The binder in this story covers a patch of a DUF6303 family protein from Streptomyces niveus where β-strands meet the loops around them. The strands display aromatic and aliphatic side chains among charged and polar ones, while the loops add several aspartates, an arginine, a tryptophan and an isoleucine.

Target sequence: MNQSTAPTEFRAQMTQTRNGRYWEIYVVLDGVPHWPDVQLPASAGIPTVAARTAALRELGYAPKAAHGRWDWIEFNTISDGVDLTALVIVVPLDSPREAAR

The binder is a nanobody, and it starts as: QVQLVESGGGLVQAGGSLRLSCAASRRNSFIMYMAWFRQAPGKEREFVAKINWIGGSTTYGDSVKGRFTISRDKGKNTVYLQMDSLKPEDTAVYYCAAQLIIPRGSDYSAGIYWGQGTQVTVSS

Folding the sequences together gives this model.
């Protein structure tokens, strides 16, 4: 009865935009047409873990693990390029007031 | 997993337009990219266009820049290819593709799923 349990954890992902000017962070919500997302500039290199965590909080989420380690994945893209994607497990913040902080 | 259903192919005169659609099955889909490829007889499959599913950024093959437009409707899980100013050289079977990030135990992969293709024929 897998459908009887709503998910309490979600995957968040960070990948660089096509033009290389931004890193985009989004929370994967299966079955939902509009996923929360935010862009961070790429001009200073890869966003720090602190910057990613702040971006997730703007979306209403926090890393599940206290240390906020992200997993990096290298893969061949569908057009024979290579992409890097970073992933972290996140949980919703408890309330709108905490999400706004 | 994702299933892809293409439509909109057909015969059109040079200079004309066609719009292709590709609907992805909605079940448990973590789509990163949707794309169009094409293959003419005796040639290798050629990249046409891709769209970053979430952010909407697009990339085009050189031979179609300025003439083709890829777009998506996330609510319908559908990608489109608007093909304008068609040339006989655009004649090919057009394939929809989807690329997903898939967790596999302690690892991840970027699975690619293909549609069956739709024929586009451009007469001179």
């Amino acid at each position: 009865m897998n459908q009887s349990t709503a998910p309490t954890e979600f995957r968040a992902q960070m990948t660089q935009t096509r033009n290389g000017r931004y890193w985009e962070i989004y929370v994967v919500l299966d079955g939902v047409p509009h996923w929360p997302d935010v862009q961070l500039p790429a001009s200073a290199g890869i966003p720090t873990v602190a910057a990613r965590t702040a971006a997730l909080r703007e979306l209403g989420y926090a890393p599940k693990a206290a240390h906020g380690r992200w997993d990096w994945i290298e893969f061949n893209t569908i057009s024979d390029g290579v992409d890097l994607t970073a992933l972290v497990i996140v949980v919703p913040l408890d309330s709108p007031r905490e999400a706004a902080r | 997993q994702v299933q892809l259903v293409e439509s909109g192919g057909g015969l059109v005169q040079a200079g004309g337009s066609l719009r292709l659609s590709c609907a992805a099955s909605r079940r448990n889909s973590f789509i990163m990219y949707m794309a169009w490829f094409r293959q003419a007889p005796g040639k290798e499959r050629e990249f046409v266009a891709k769209i970053n599913w979430i952010g909407g950024s697009t990339t085009y093959g050189d031979s179609v820049k300025g003439r083709f437009t890829i777009s998506r409707d996330k609510g319908k899980n559908t990608v489109y290819l608007q093909m304008d100013s068609l040339k006989p050289e655009d004649t090919a079977v057009y394939y929809c593709a989807a690329q997903l990030i898939i967790p596999r135990g302690s690892d991840y992969s970027a699975g690619i799923y293909w549609g069956q293709g739709t024929q586009v024929t451009v007469s001179s």

Numbering runs sequentially along each chain and follows no antibody scheme. Nothing here is measured in a lab: the structures are predictions, and each effect is judged from the computed interface. Every design is made from the running best and compared with it.

## Design 1: Q99E

The binder's Gln99, in CDR3, rests against the target's Phe75, Thr77 and Ile78 and hydrogen bonds to the backbone of Asn76 and Ile78. With Q99E, the binder is predicted to hold the target less firmly, so the starting design stays.

No reliable pose emerges for the mutant. Glutamate has glutamine's shape but cannot donate hydrogen bonds to backbone carbonyls, and it probably places a charge somewhere poorly suited to one.

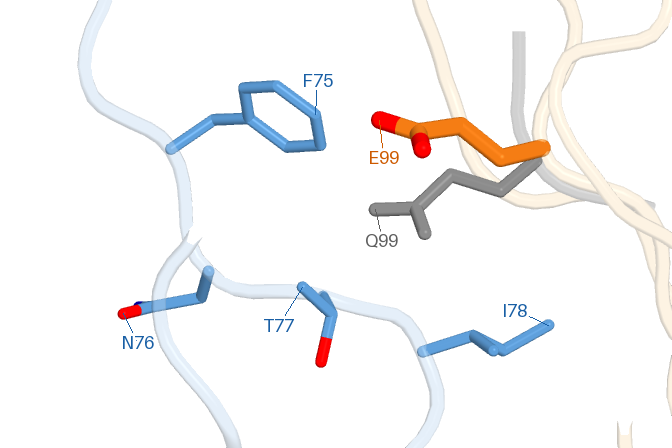
Q99E laid onto the earlier pose, with the old side chain in gray, the new one in orange and the target's Phe75, Asn76, Thr77 and Ile78 in blue. Each close-up shows one of several predicted models, with close polar atoms joined by dashes; the discussion ignores those that don't recur across predictions.

## Design 2: A110V

Let's talk about A110V, which enlarges a CDR3 alanine lying against the target's Phe75. It helps predicted binding and becomes part of the running best.

Val110 keeps that contact. Elsewhere, the binder's Tyr33 settles against Phe75 and Thr77 and its Arg26 forms a salt bridge with Asp30, while its Ile101 leaves Phe75. Valine's extra methyl groups likely fill the space beside the ring more fully.

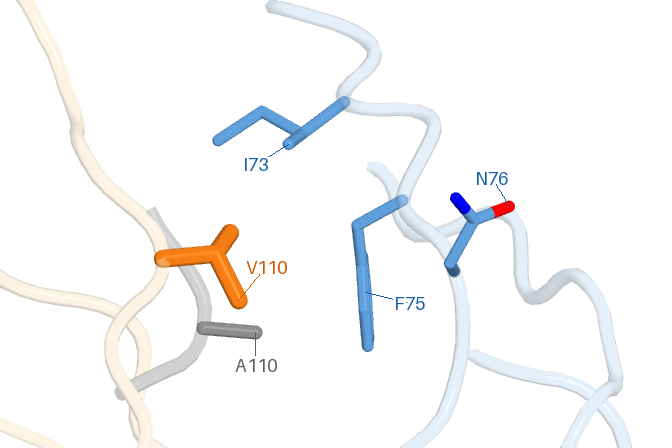
A110V beside the target's Ile73, Phe75 and Asn76.

## Design 3: S29D/G56M

Ser29 in CDR1 only grazes the target's Asp30, and Gly56 in CDR2 has no lasting contact. With S29D/G56M introduced, the computed affinity holds about steady, and the pair is not kept.

Neither new side chain finds a partner. The salt bridge from the binder's Arg26 to Asp30 disappears at no clear cost, which suggests it is dispensable.

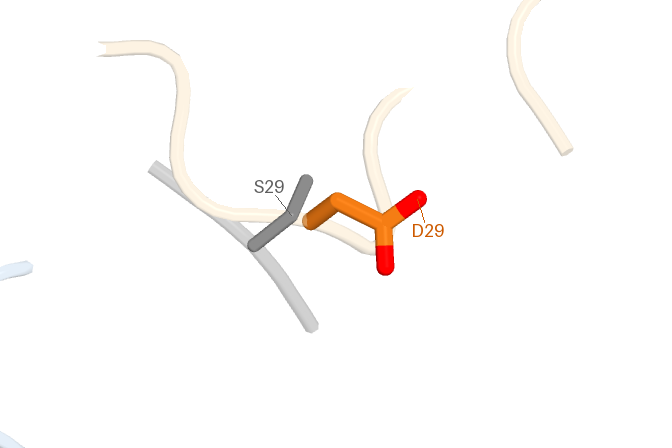
S29D, with no target residue close enough to draw.

## Design 4: R26S/I101K

Arg26 in CDR1 pairs with the target's Asp30, while Ile101 in CDR3 leans on the target's Ile73 and Leu87. Introducing R26S/I101K is expected to lower binding sharply, and both mutations are dropped.

The complex can no longer be modelled with confidence. A lysine charge on a hydrophobic patch is the likelier culprit, given that design 3 tolerates losing the salt bridge, but the two mutations are not tested separately.

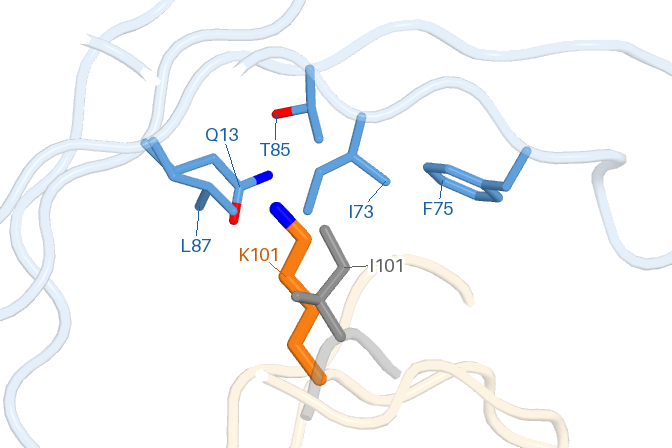
I101K laid onto the earlier pose, among the target's Gln13, Ile73, Phe75, Thr85 and Leu87.

## Design 5: N28T

Asn28 in CDR1 makes no consistent contact with the target. With N28T, the modelled binder holds on less firmly, so asparagine stays.

Thr28 brushes the target's Asp30, and the binder's Ser29 moves against that residue as Arg26 lets go. Farther off, some contacts form while others break, including the packing of the binder's Tyr33 and Lys50 against Asp83 and Ile78 respectively. The binder may sit differently, though no single contact explains the loss.

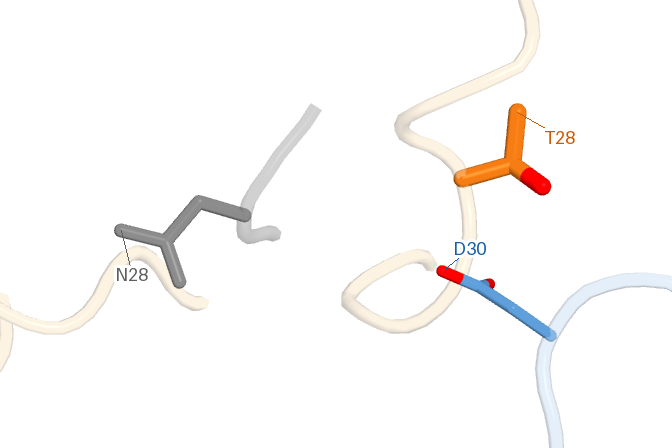
N28T near the target's Asp30, with the old binder laid onto the new pose.

## Design 6: G55S

Next, consider G55S, at a CDR2 glycine that just reaches the target's Glu24. It helps binding in the prediction and joins A110V in the running best.

Ser55 makes only glancing contact with the target's Tyr26, and the binder's Ser57 comes away from Arg18, so the contacts do not account for the gain. Replacing a flexible glycine may steady the loop.

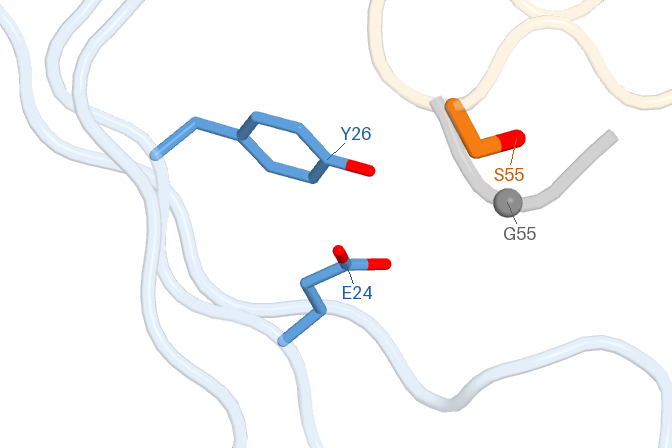
G55S beside the target's Glu24 and Tyr26.

## Design 7: N52K

Asn52 in CDR2 lightly touches the target's Asp83. With N52K introduced, predicted affinity stays about level, and the mutation is left behind.

Lys52 forms a salt bridge with Asp83 and hydrogen bonds to the target's Thr15 and the backbone of Gln16, while some packing on the target's Gln13 and Trp35 is lost. The new polar bonds may only repay the cost of immobilizing a lysine and stripping away its water.

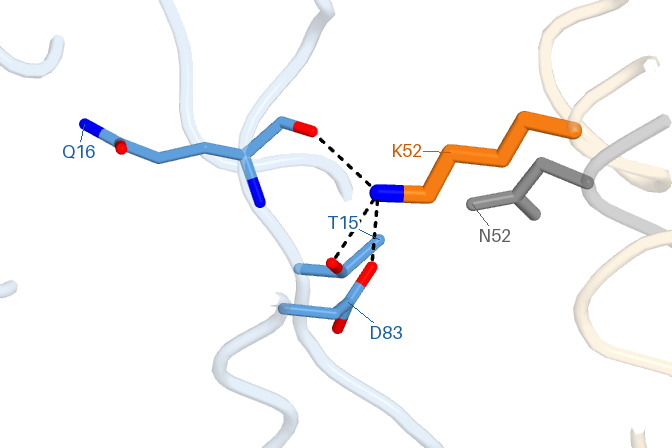
N52K with the target's Thr15, Gln16 and Asp83.

## Design 8: K50Q

Lys50 in CDR2 hydrogen bonds to the target's Thr77 and Ser79 and lies along Ile78. Introducing K50Q lowers computed binding, so lysine is retained.

Gln50 still bonds to Ser79 but gives up Thr77 and Ile78. Lysine's longer reach probably spans this loop better, and its charge may suit the target's nearby Asp80.

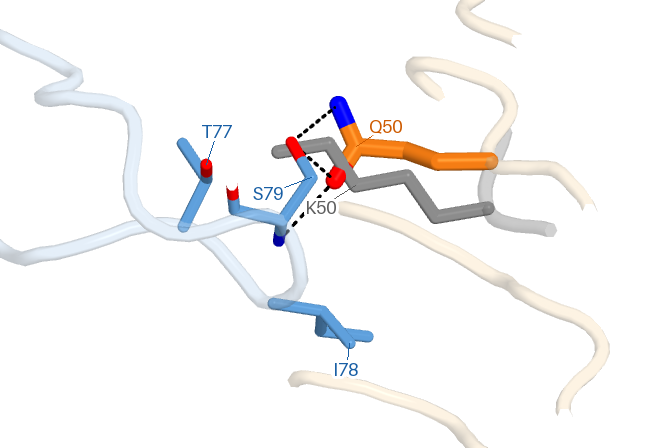
K50Q against the target's Thr77, Ile78 and Ser79.

## Design 9: I54E

Ile54 in CDR2 nestles against the target's Gln13, Tyr26 and Trp35. With I54E, the binder is predicted to hold the target far less firmly, and the running best is unchanged.

There is no trustworthy pose to inspect. A carboxylate is plausibly a poor partner for two aromatic rings, especially with the target's acidic Glu24 and Asp37 close by.

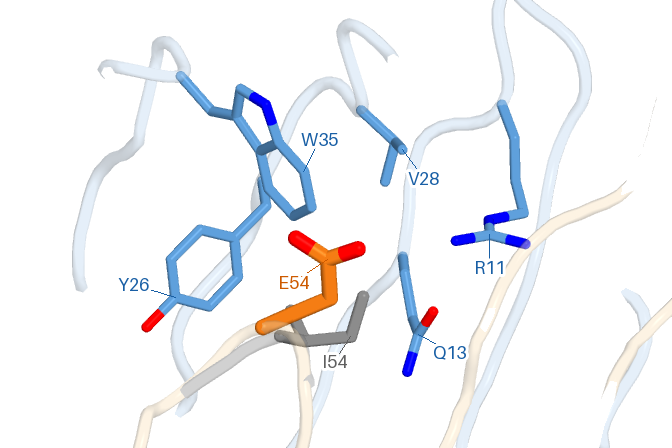
I54E laid onto the earlier pose, near the target's Gln13, Tyr26 and Trp35.

## Design 10: I54F/S55E

Let's turn to I54F/S55E, which changes that same isoleucine along with the neighbouring serine that skims the target's Tyr26. The pair helps predicted binding, and the running best now carries Phe54, Glu55 and Val110.

Phe54 keeps the target's Tyr26 and Trp35, leaves Gln13 and reaches Glu24 and Asp37. Glu55 lies against the target's Arg18 and hydrogen bonds to its backbone. Both ring packing and the new bond could contribute, and this design cannot divide the credit.

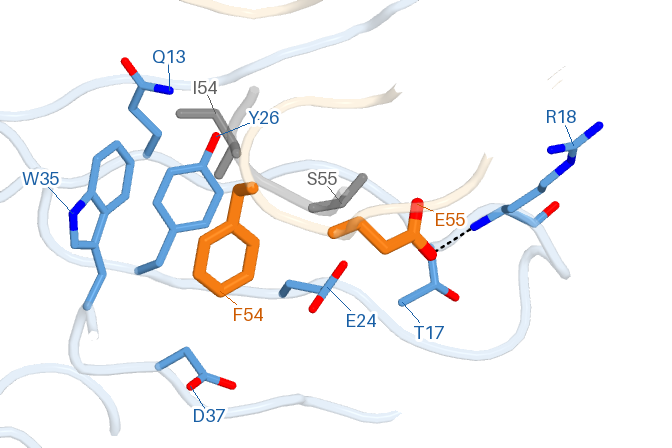
I54F/S55E with the target's Arg18, Glu24, Tyr26, Trp35 and Asp37.

## Design 11: F54M

The binder's Phe54 now spans the target's Glu24, Tyr26, Trp35 and Asp37. With F54M introduced, modelled affinity falls steeply, and methionine is rejected.

Met54 touches only the two aromatic residues, and the binder's framework Lys74 loses its hold on the target's Pro33 and Trp35. Hydrophobicity alone seems insufficient here: a flat, rigid ring probably fits better than a flexible chain.

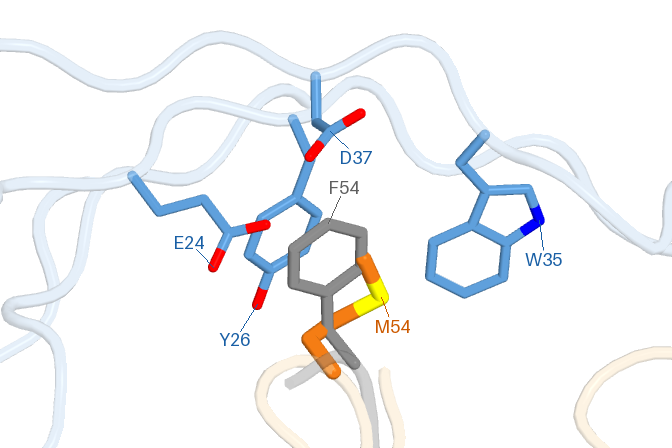
F54M among the target's Glu24, Tyr26, Trp35 and Asp37.

## Design 12: Y108W

Tyr108 in CDR3 hydrogen bonds to the target's Arg11 and sits against Asp71 and Leu87. Introducing Y108W is predicted to lower binding greatly, so tyrosine stays.

Trp108 actually contacts all of those residues plus Ile73, with its hydrogen bond switched to Asp71. The binder's Glu55 also loses its bond to the backbone of Arg18. Those changed bonds or the larger ring may matter, but the contacts do not readily explain so large a drop.

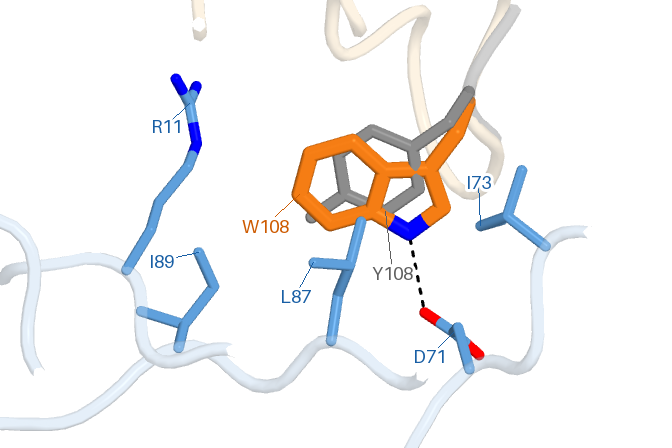
Y108W with the target's Arg11, Asp71, Ile73 and Leu87.

## Design 13: I112K

Ile112 in CDR3 is one of several binder residues surrounding the target's Ile78. With I112K, the binder's computed grip is much weaker, and the mutation is discarded.

The prediction settles on no dependable pose. Lysine likely brings a charge into a spot that needs to shelter a nonpolar side chain.

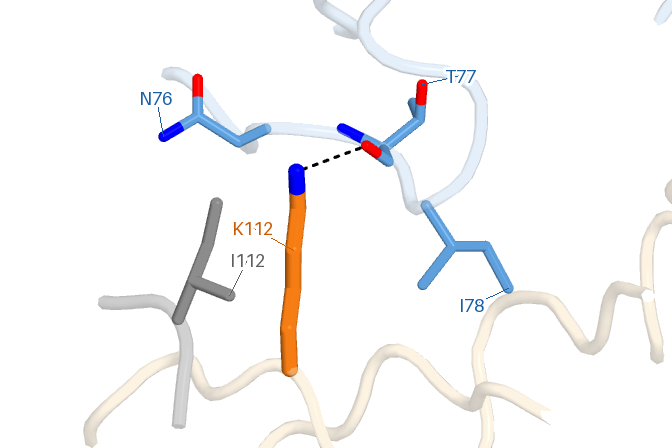
I112K laid onto the earlier pose, beside the target's Asn76, Thr77 and Ile78.

## Design 14: F30Y/I112L

Now for F30Y/I112L. Phe30 in CDR1 rests on the target's Arg11, and Ile112 in CDR3 on its Ile78. Together the mutations hurt predicted binding, and neither is carried forward.

Tyr30 keeps Arg11 and adds the target's Val28, and Leu112 still meets Ile78. The binder's Lys50 gains a bond to the target backbone while its Lys74 loses one. These contacts offer no clear cause, and either mutation could be responsible.

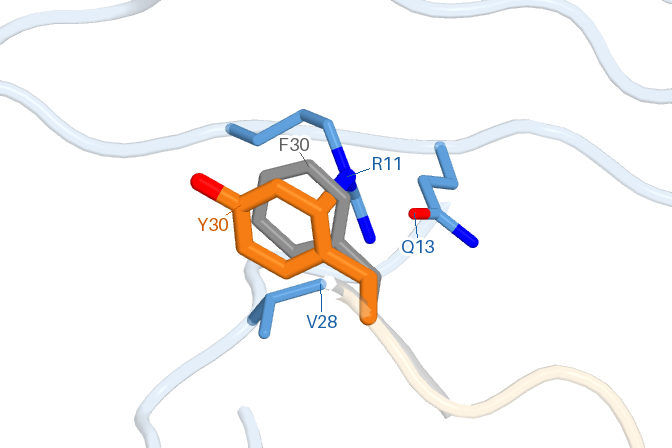
F30Y near the target's Arg11, Gln13 and Val28.

## Design 15: Q99E/V110P

In CDR3, Gln99 bonds to the backbone of the target's Asn76 and Ile78, and Val110 covers the target's Ile73 and Phe75. With Q99E/V110P introduced, expected affinity falls a long way, leaving the running best as it is.

The binder cannot be placed with any certainty. Q99E is already unfavorable alone in design 1. Proline could add to the damage by constraining the backbone, though its share is unknown.

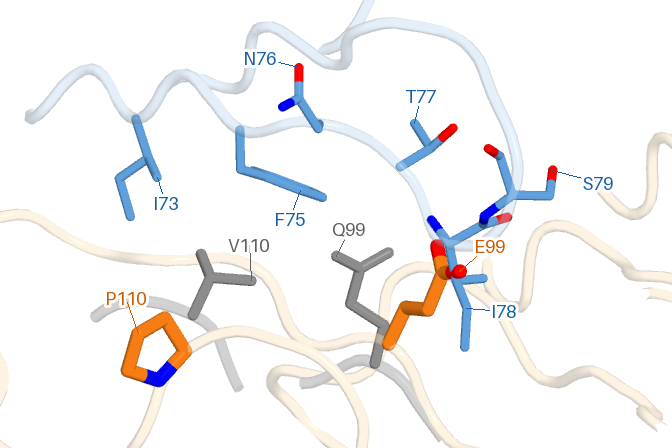
Q99E/V110P laid onto the earlier pose, along the target's Ile73 and Phe75 through Ser79.

## Design 16: F54H

The binder's Phe54 lies against the target's Tyr26 and Trp35, and also meets Glu24 and Asp37. Introducing F54H is expected to raise binding, making this the running best.

His54 retains Tyr26, Trp35 and Asp37 and now hydrogen bonds to the aspartate, while the binder's Trp53 gains contact with Trp35. Histidine probably suits this mixed site by offering both a flat ring and a hydrogen bond donor.

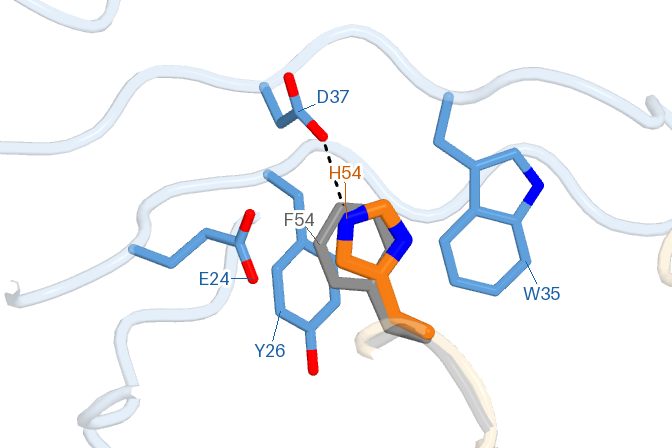
F54H among the target's Glu24, Tyr26, Trp35 and Asp37.

## What this target wants

The best design overall is design 16, which carries I54H/G55E/A110V relative to the start. Its interface is modelled with confidence, and its predicted binding is far better than the starting nanobody's.

Final sequence: QVQLVESGGGLVQAGGSLRLSCAASRRNSFIMYMAWFRQAPGKEREFVAKINWHEGSTTYGDSVKGRFTISRDKGKNTVYLQMDSLKPEDTAVYYCAAQLIIPRGSDYSVGIYWGQGTQVTVSS

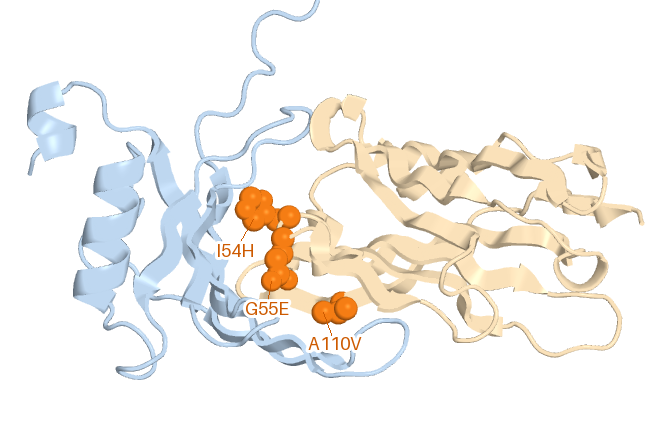
The final complex, with the target in pale blue, the binder in pale orange and the side chains that differ from the start as orange spheres.

The predictions favor a nonpolar cover for the target's Ile73, Phe75, Ile78 and Leu87. The binder's Ile101, Val110 and Ile112 supply much of it, helped by Ala35 and Phe37, and valine does better than alanine at 110. Around that cover, they favor particular hydrogen bonding side chains: a neutral glutamine at 99 for the target's backbone, lysine at 50 for Thr77 and Ser79, and tyrosine at 108 for Arg11.

In CDR2, they favor a ring at 54 against the target's Tyr26 and Trp35, with histidine, which also bonds to Asp37, the best of those tried. The binder's Glu55 reaches the target's Arg18, although its own contribution is never isolated.

The predictions argue against glutamate at 54 or 99, methionine at 54, tryptophan at 108, and lysine at 112 and probably 101. None of the designs that alter CDR1 brings a gain. Extra contacts are also no guarantee of better predicted binding, as the binder's Lys52 and Trp108 show.